# A nanobody against prophage pi2 protein 38

The surface this nanobody covers on prophage pi2 protein 38, from Allobaculum stercoricanis, is a set of strands bearing acidic and hydrophobic side chains, bordered by loops. All structures and binding effects described here are computed predictions, with no measurement behind them.

Target sequence: MTKDRLDKVLQAFDYPCAWGLFKTPQVPPYVIYDNGNSRNVYSDERILKTIDSFEIELYHNDYAERLKFENYLTQSGIIWQRFVSDTYISSEDVFQSIYEVVR

Starting nanobody: QVQLQESGGGLVQAGGSLRLSCAASGQTLSNYNTGWFRQAPGKEREFVALIRKITGSTYYADSVQGRFTISRDNAETTVYLQMNSLKPEDTAVYYCAAGRGGNFGYESAVDYWGQGTQVTVSS

Numbering runs sequentially along each chain, without an antibody numbering scheme. At the start, the binder's CDR2 loop meets the target's acidic D34, E55 and E57, while CDR3 reaches from target residues K23 through Q26 across to I89 through E92. Each round mutates the template, meaning the best design so far, and is judged against it.

## Round 1

Does V to Y at position 110, in CDR3, damage binding to the target?

Result: It doesn't; predicted binding improves. The valine has no steady target contact, and the tyrosine only grazes the target's S91. Elsewhere, binder F104 gains packing on target L21, and the backbone of binder S108 gains a hydrogen bond to S91. Binder Y106 loses its hold on target K23 and T24. The benefit is probably indirect, with the aromatic ring influencing how CDR3 sits. Y110 enters the template.

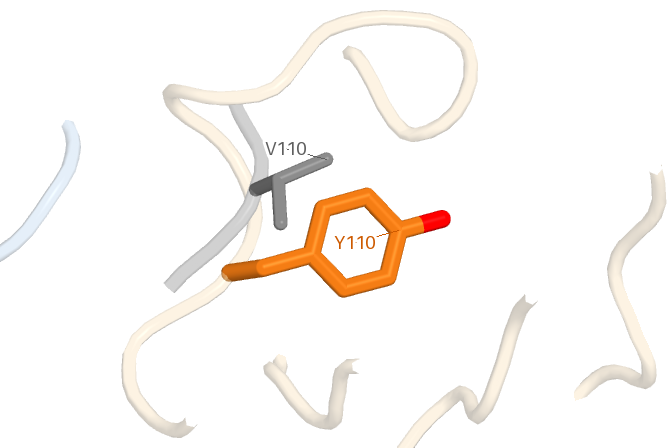
V to Y at position 110, with no target residue near enough to draw; close-ups show old side chains in gray, new ones in orange and target residues in blue. Each close-up shows one of several predicted models, with close polar atoms joined by dashes; only those that persist from model to model count as bonds in the text.

## Round 2

With K to E at position 53, in CDR2, and G to V at position 101, in CDR3, would the complex be more or less stable?

Result: Far less stable, by prediction, and no reliable pose emerges. In the template, binder K53 lies near target E57, Q96 and I98, and binder G101 brushes target Y59, I89 and E92. Glutamate may be repelled by E57, and valine may crowd the loop, but the two effects cannot be separated. The template stays.

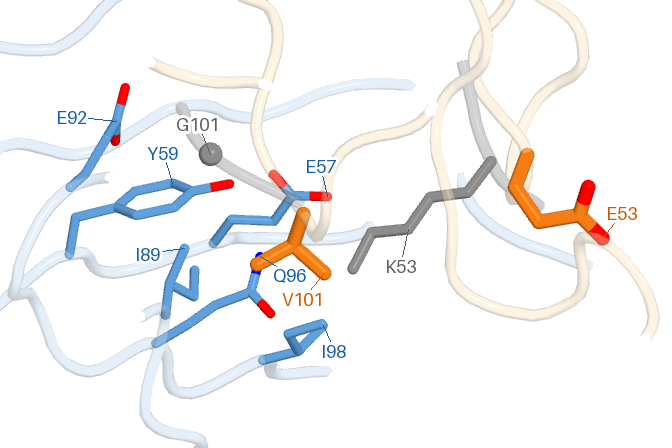
K to E at position 53 and G to V at position 101, laid onto the earlier pose near target E57, Y59, I89 and E92.

## Round 3

If built, would a variant with A to G at position 109, in CDR3, beat the template at binding?

Result: Most likely, yes, according to the prediction. Both residues make only slight contact with target S91 and E92. However, binder Y106 recovers its hydrogen bond to the target's K23 backbone and its packing on T24, and binder F104 gains packing on target G20. Removing the methyl group may let the loop settle more comfortably. G109 is carried forward.

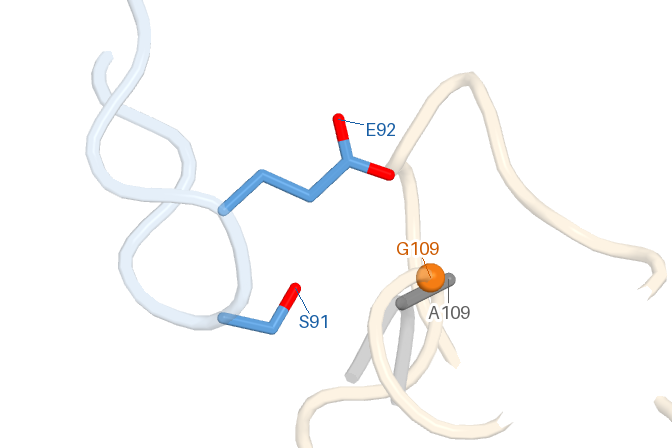
A to G at position 109, beside target S91 and E92.

## Round 4

Do R to K at position 100 and G to L at position 105, both in CDR3, harm binding?

Result: They don't; modelled binding improves. Lysine keeps the arginine's packing on target I89 and backbone hydrogen bond to Q96, and adds a backbone bond to target Y59. Leucine packs on target L21, where glycine had no steady contact. Binder F104 loses packing on target G20 and I32, and the binder's own Y59 leaves G20. The leucine pairing is a plausible hydrophobic gain, though neither mutation is tested alone. Both join the template.

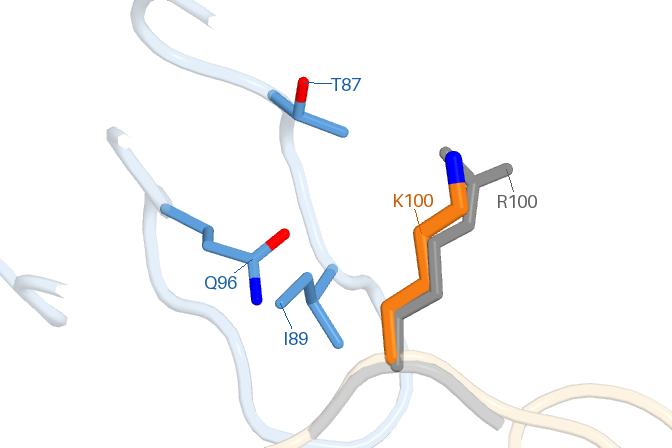
R to K at position 100, with target T87, I89 and Q96.

## Round 5

If K to V at position 100 went into the binder, would the complex gain or lose stability?

Result: It is predicted to lose a great deal. Valine, like lysine, packs on target I89 and bonds through its backbone to target Y59 and Q96, so the contacts do not explain the drop. Lysine's length or positive charge may matter on this acidic surface. K100 stays.

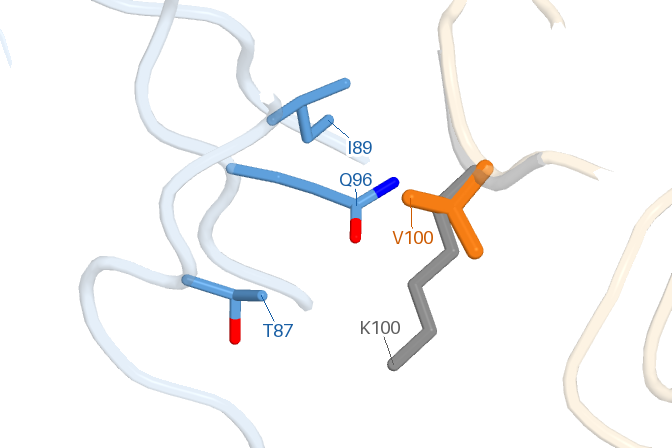
K to V at position 100, with target T87, I89 and Q96.

## Round 6

Would a variant with S to E at position 108 and G to Y at position 109 outdo the template?

Result: Probably not; it is predicted to fall short. The backbone hydrogen bond to target S91 passes from binder position 108 to the new tyrosine, which also packs on target E92. Binder N103 gains a hydrogen bond to target Y30, but binder K53 loses a salt bridge with target E57. Extra acid near E92, or extra bulk in the loop, may outweigh the new contacts. Neither mutation is kept.

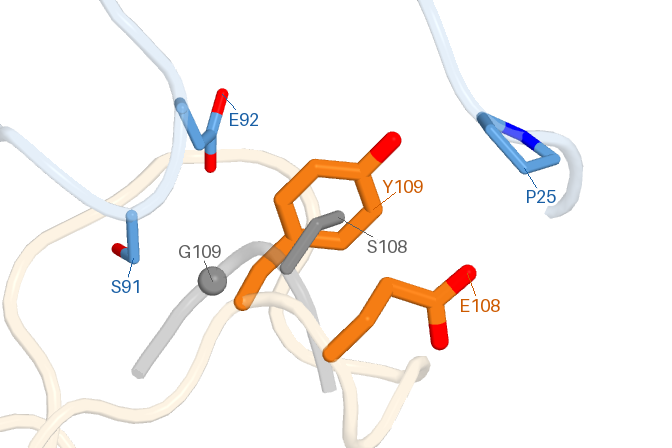
S to E at position 108 and G to Y at position 109, near target P25, S91 and E92.

## Round 7

Do K to H at position 100 and N to S at position 103, both in CDR3, weaken binding?

Result: They do; predicted binding suffers badly, with no dependable pose. In the template, binder N103 packs on target P25 and E92 and hydrogen-bonds to E92 and the Q26 backbone. Serine may be too short to span those loops, while histidine lacks the reach and steady charge of the lysine lying against target I89. Either could be responsible, and the template stands.

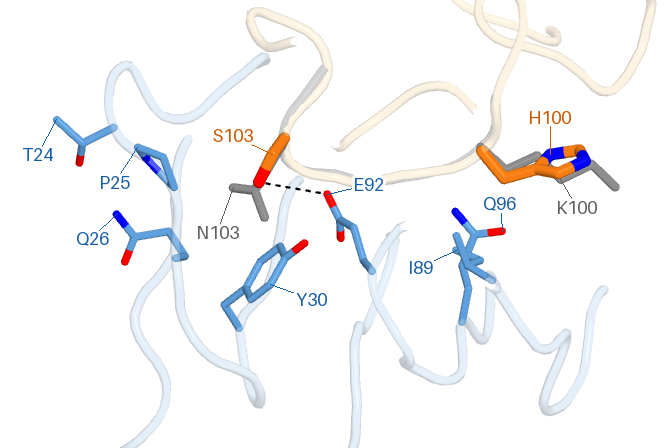
K to H at position 100 and N to S at position 103, with target P25, Q26, I89, E92 and Q96.

## Round 8

Would G to K at position 101 make the complex more or less stable?

Result: Much less stable in the model, which cannot place the binder with confidence. The glycine only skims target Y59, I89 and E92. A positive charge might seem to suit E92, but there may be no room for a side chain here, or the loop may need a backbone shape that favors glycine. G101 remains.

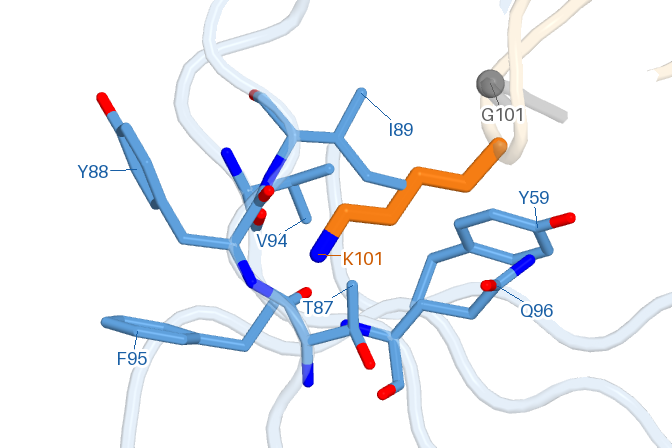
G to K at position 101, laid onto the earlier pose near target Y59, I89 and Q96.

## Round 9

Would a variant with G to D at position 101 bind better than the template?

Result: Probably not; it is predicted to fall far short, again without a reliable pose. Aspartate is shorter than lysine and opposite in charge, yet it also fails in glycine's place by target Y59, I89 and E92. That points to space or backbone geometry more than charge. The template is unchanged.

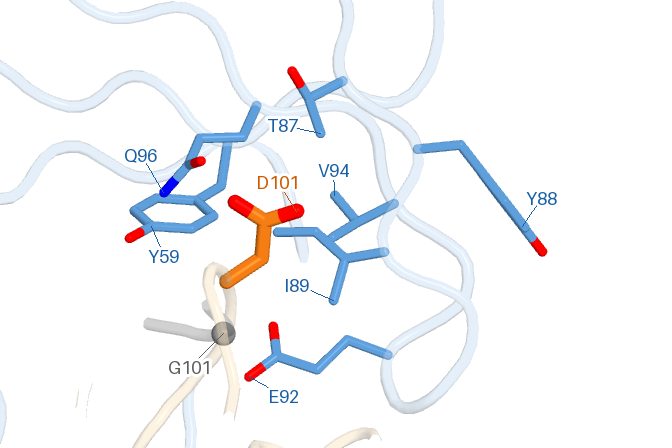
G to D at position 101, laid onto the earlier pose near target Y59, I89 and E92.

## Round 10

Is binding damaged by G to H at position 102 together with Y to R at position 106, both in CDR3?

Result: It is; computed binding drops sharply, and the pose becomes uncertain. In the template, the backbone of binder G102 hydrogen-bonds to target Y30 and E92, while binder Y106 packs on target T24 and P25 and bonds to the K23 backbone. Histidine could obstruct that close backbone approach, and arginine could lose the ring's packing. Both are discarded.

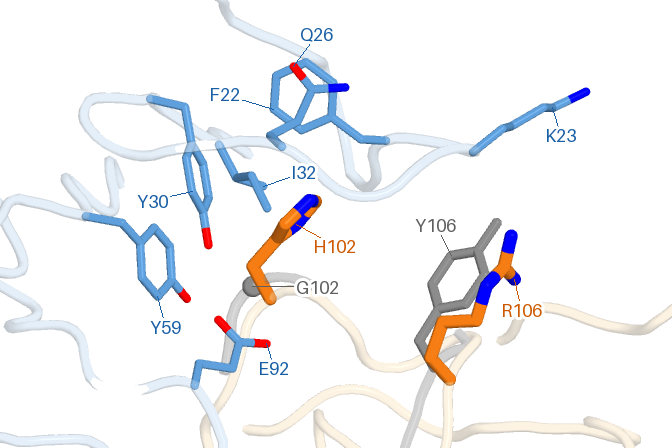
G to H at position 102 and Y to R at position 106, with target K23, Q26, Y30 and E92.

## Round 11

With G to D at position 109, would the complex be more or less stable?

Result: Far less stable, as modelled, with no trustworthy pose. The glycine sits beside target S91 and E92, so aspartate may bring like charges together. Since alanine, and tyrosine in a paired mutation, also fare worse than glycine, having any side chain here may be a cost. G109 stays.

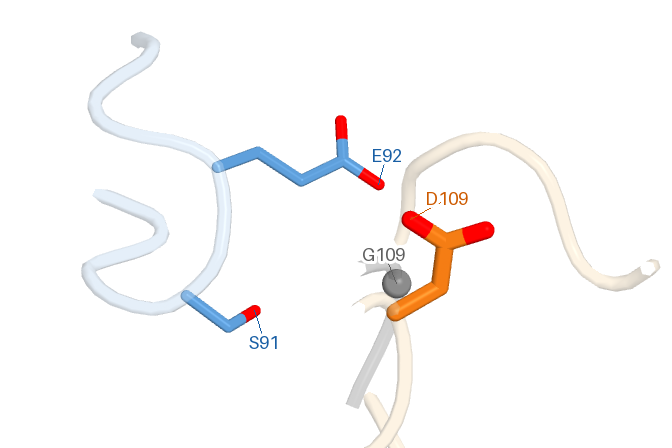
G to D at position 109, beside target S91 and E92.

## Round 12

If built with G to M at position 101 and N to D at position 103, would the binder beat the template?

Result: Probably not; the prediction is far worse and gives no settled pose. Methionine replaces the seemingly confined glycine near target Y59 and I89. Aspartate keeps asparagine's shape but trades a hydrogen-bond donor for a negative charge beside target E92. Either change might be enough, and neither is retained.

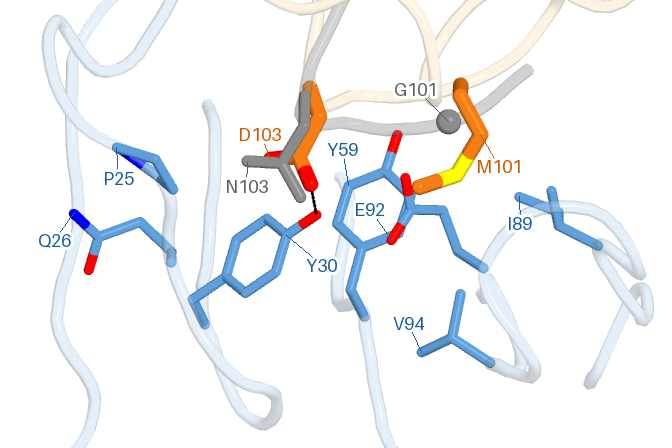
G to M at position 101 and N to D at position 103, with target P25, Q26, Y59, I89 and E92.

## Round 13

Do T to N at position 55, in CDR2, and D to H at position 111, in CDR3, impair binding?

Result: They don't; predicted binding improves. Where threonine only grazes target N35, asparagine hydrogen-bonds to that residue's backbone and to target D34. Histidine keeps the aspartate's hydrogen bond to target S90 but gives up its bonding to S91. Binder I54 gains packing on target E55, and binder S108 a hydrogen bond to E92, while binder G102 loses its bond to target Y30. The new CDR2 bonds may help, as may shedding a negative charge near E92. Both mutations enter the template, with the credit undivided.

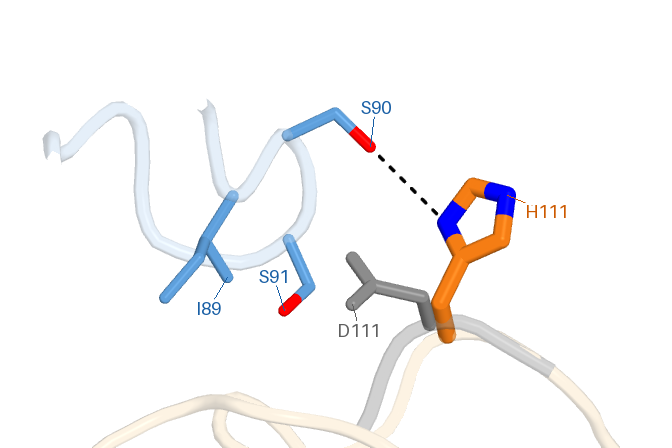
D to H at position 111, with target I89, S90 and S91.

## Round 14

If K to T at position 53 and N to S at position 55 went in, would the complex be more or less stable?

Result: Less stable, by prediction. Lysine's salt bridge with target E57 disappears, and threonine finds no steady partner. Serine keeps the hydrogen bond to target D34 but misses the N35 backbone. Both shorter side chains give something up, which probably accounts for the decline. K53 and N55 remain.

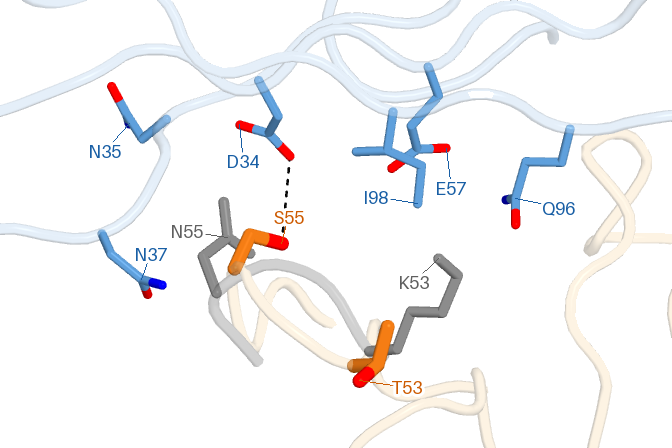
K to T at position 53 and N to S at position 55, with target D34, N35 and E57.

## Round 15

Would a variant with N to R at position 103 and S to E at position 108 surpass the template?

Result: Probably not; its predicted binding is weaker. Arginine preserves most of asparagine's contacts with target P25, Q26 and E92, and glutamate keeps the backbone bond to S91, but both positions lose their side-chain hydrogen bonds to E92. Binder F104 gains packing on target I32, while binder L105, Y106 and H111 lose contacts with target L21, T24 and S90, respectively. Small neutral donors seem to suit E92 better. The template holds.

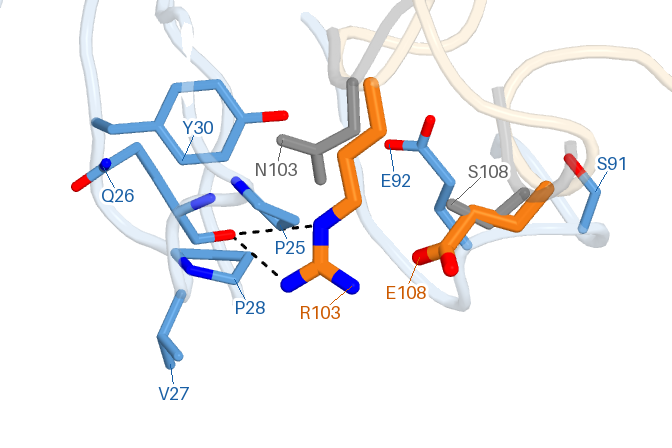
N to R at position 103 and S to E at position 108, with target P25, Q26, S91 and E92.

## Round 16

Does Y to R at position 110 hurt binding?

Result: It does; modelled binding suffers greatly. Both side chains just brush target S91. Binder R52 and Y59 gain contacts with target G20, and that tyrosine also bonds to target D34. In CDR3, however, F104 loses target L21, and the K100 and S108 backbones lose their bonds to target Q96 and S91. The F104 and S108 contacts first came with Y110, suggesting that its ring supports the loop. Y110 stays.

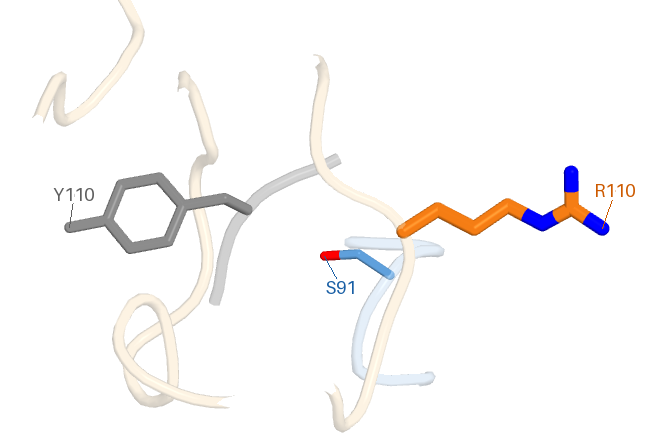
Y to R at position 110 near target S91, with the old binder laid onto the new pose.

## Round 17

With K to T at position 100 and F to W at position 104, would the complex gain or lose stability?

Result: It is expected to lose a great deal. Threonine bonds through its backbone to target Y59 and Q96 but loses lysine's packing on I89. Tryptophan extends phenylalanine's packing from target L21 to G20 and I32. Binder L105 gains packing on target K23, and binder S108 loses its bond to E92. Round 5 makes the missing lysine a likely cause, though tryptophan is not tested alone. Neither is kept.

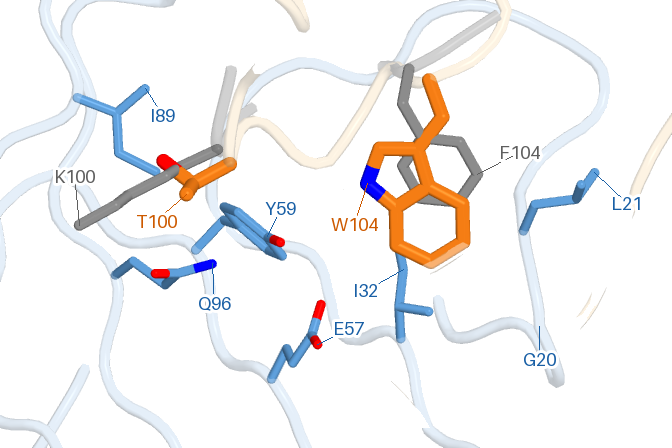
K to T at position 100 and F to W at position 104, with target G20, L21, I32, I89 and Q96.

## The final design

The best design comes from round 13 and carries N55, K100, L105, G109, Y110 and H111. It is predicted to bind far better than the start, with a confidently modelled interface.

Final sequence: QVQLQESGGGLVQAGGSLRLSCAASGQTLSNYNTGWFRQAPGKEREFVALIRKINGSTYYADSVQGRFTISRDNAETTVYLQMNSLKPEDTAVYYCAAGKGGNFLYESGYHYWGQGTQVTVSS

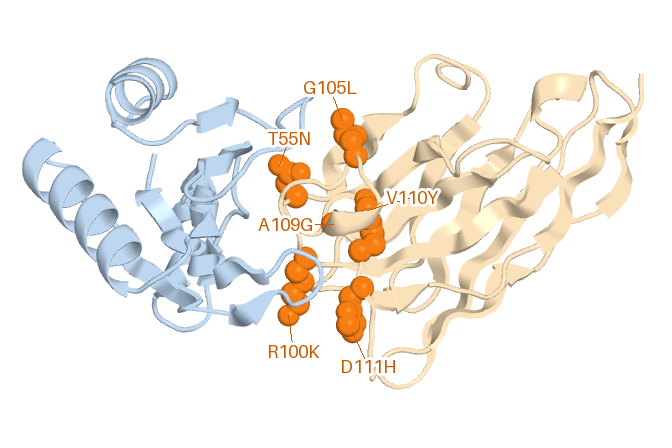
The final complex, with the target pale blue, the binder pale orange and side chains that differ from the start as orange spheres.

## What this target wants

On the target's acidic strands, the predictions favor positive charges and hydrogen-bond donors from CDR2: R52 and K53 pair with target E57, N55 bonds to D34 and N35, and I54 packs on E55. Target L21 takes hydrophobic packing from binder Y59, F104 and L105, while target T24 and P25 take the ring of Y106.

Around target I89 through E92, the predictions favor a long, positive side chain at binder position 100, small neutral donors at 103 and 108, and histidine at 111, although the evidence for the last three comes from paired mutations. Glycine at 101 and 109 and tyrosine at 110 appear to support CDR3 while making little contact themselves, and G102 offers its backbone to E92.

The changes that fare poorly, and are best avoided, add side chains at those glycines, shorten position 100, put arginine at 110, or place acids near target E57 and E92.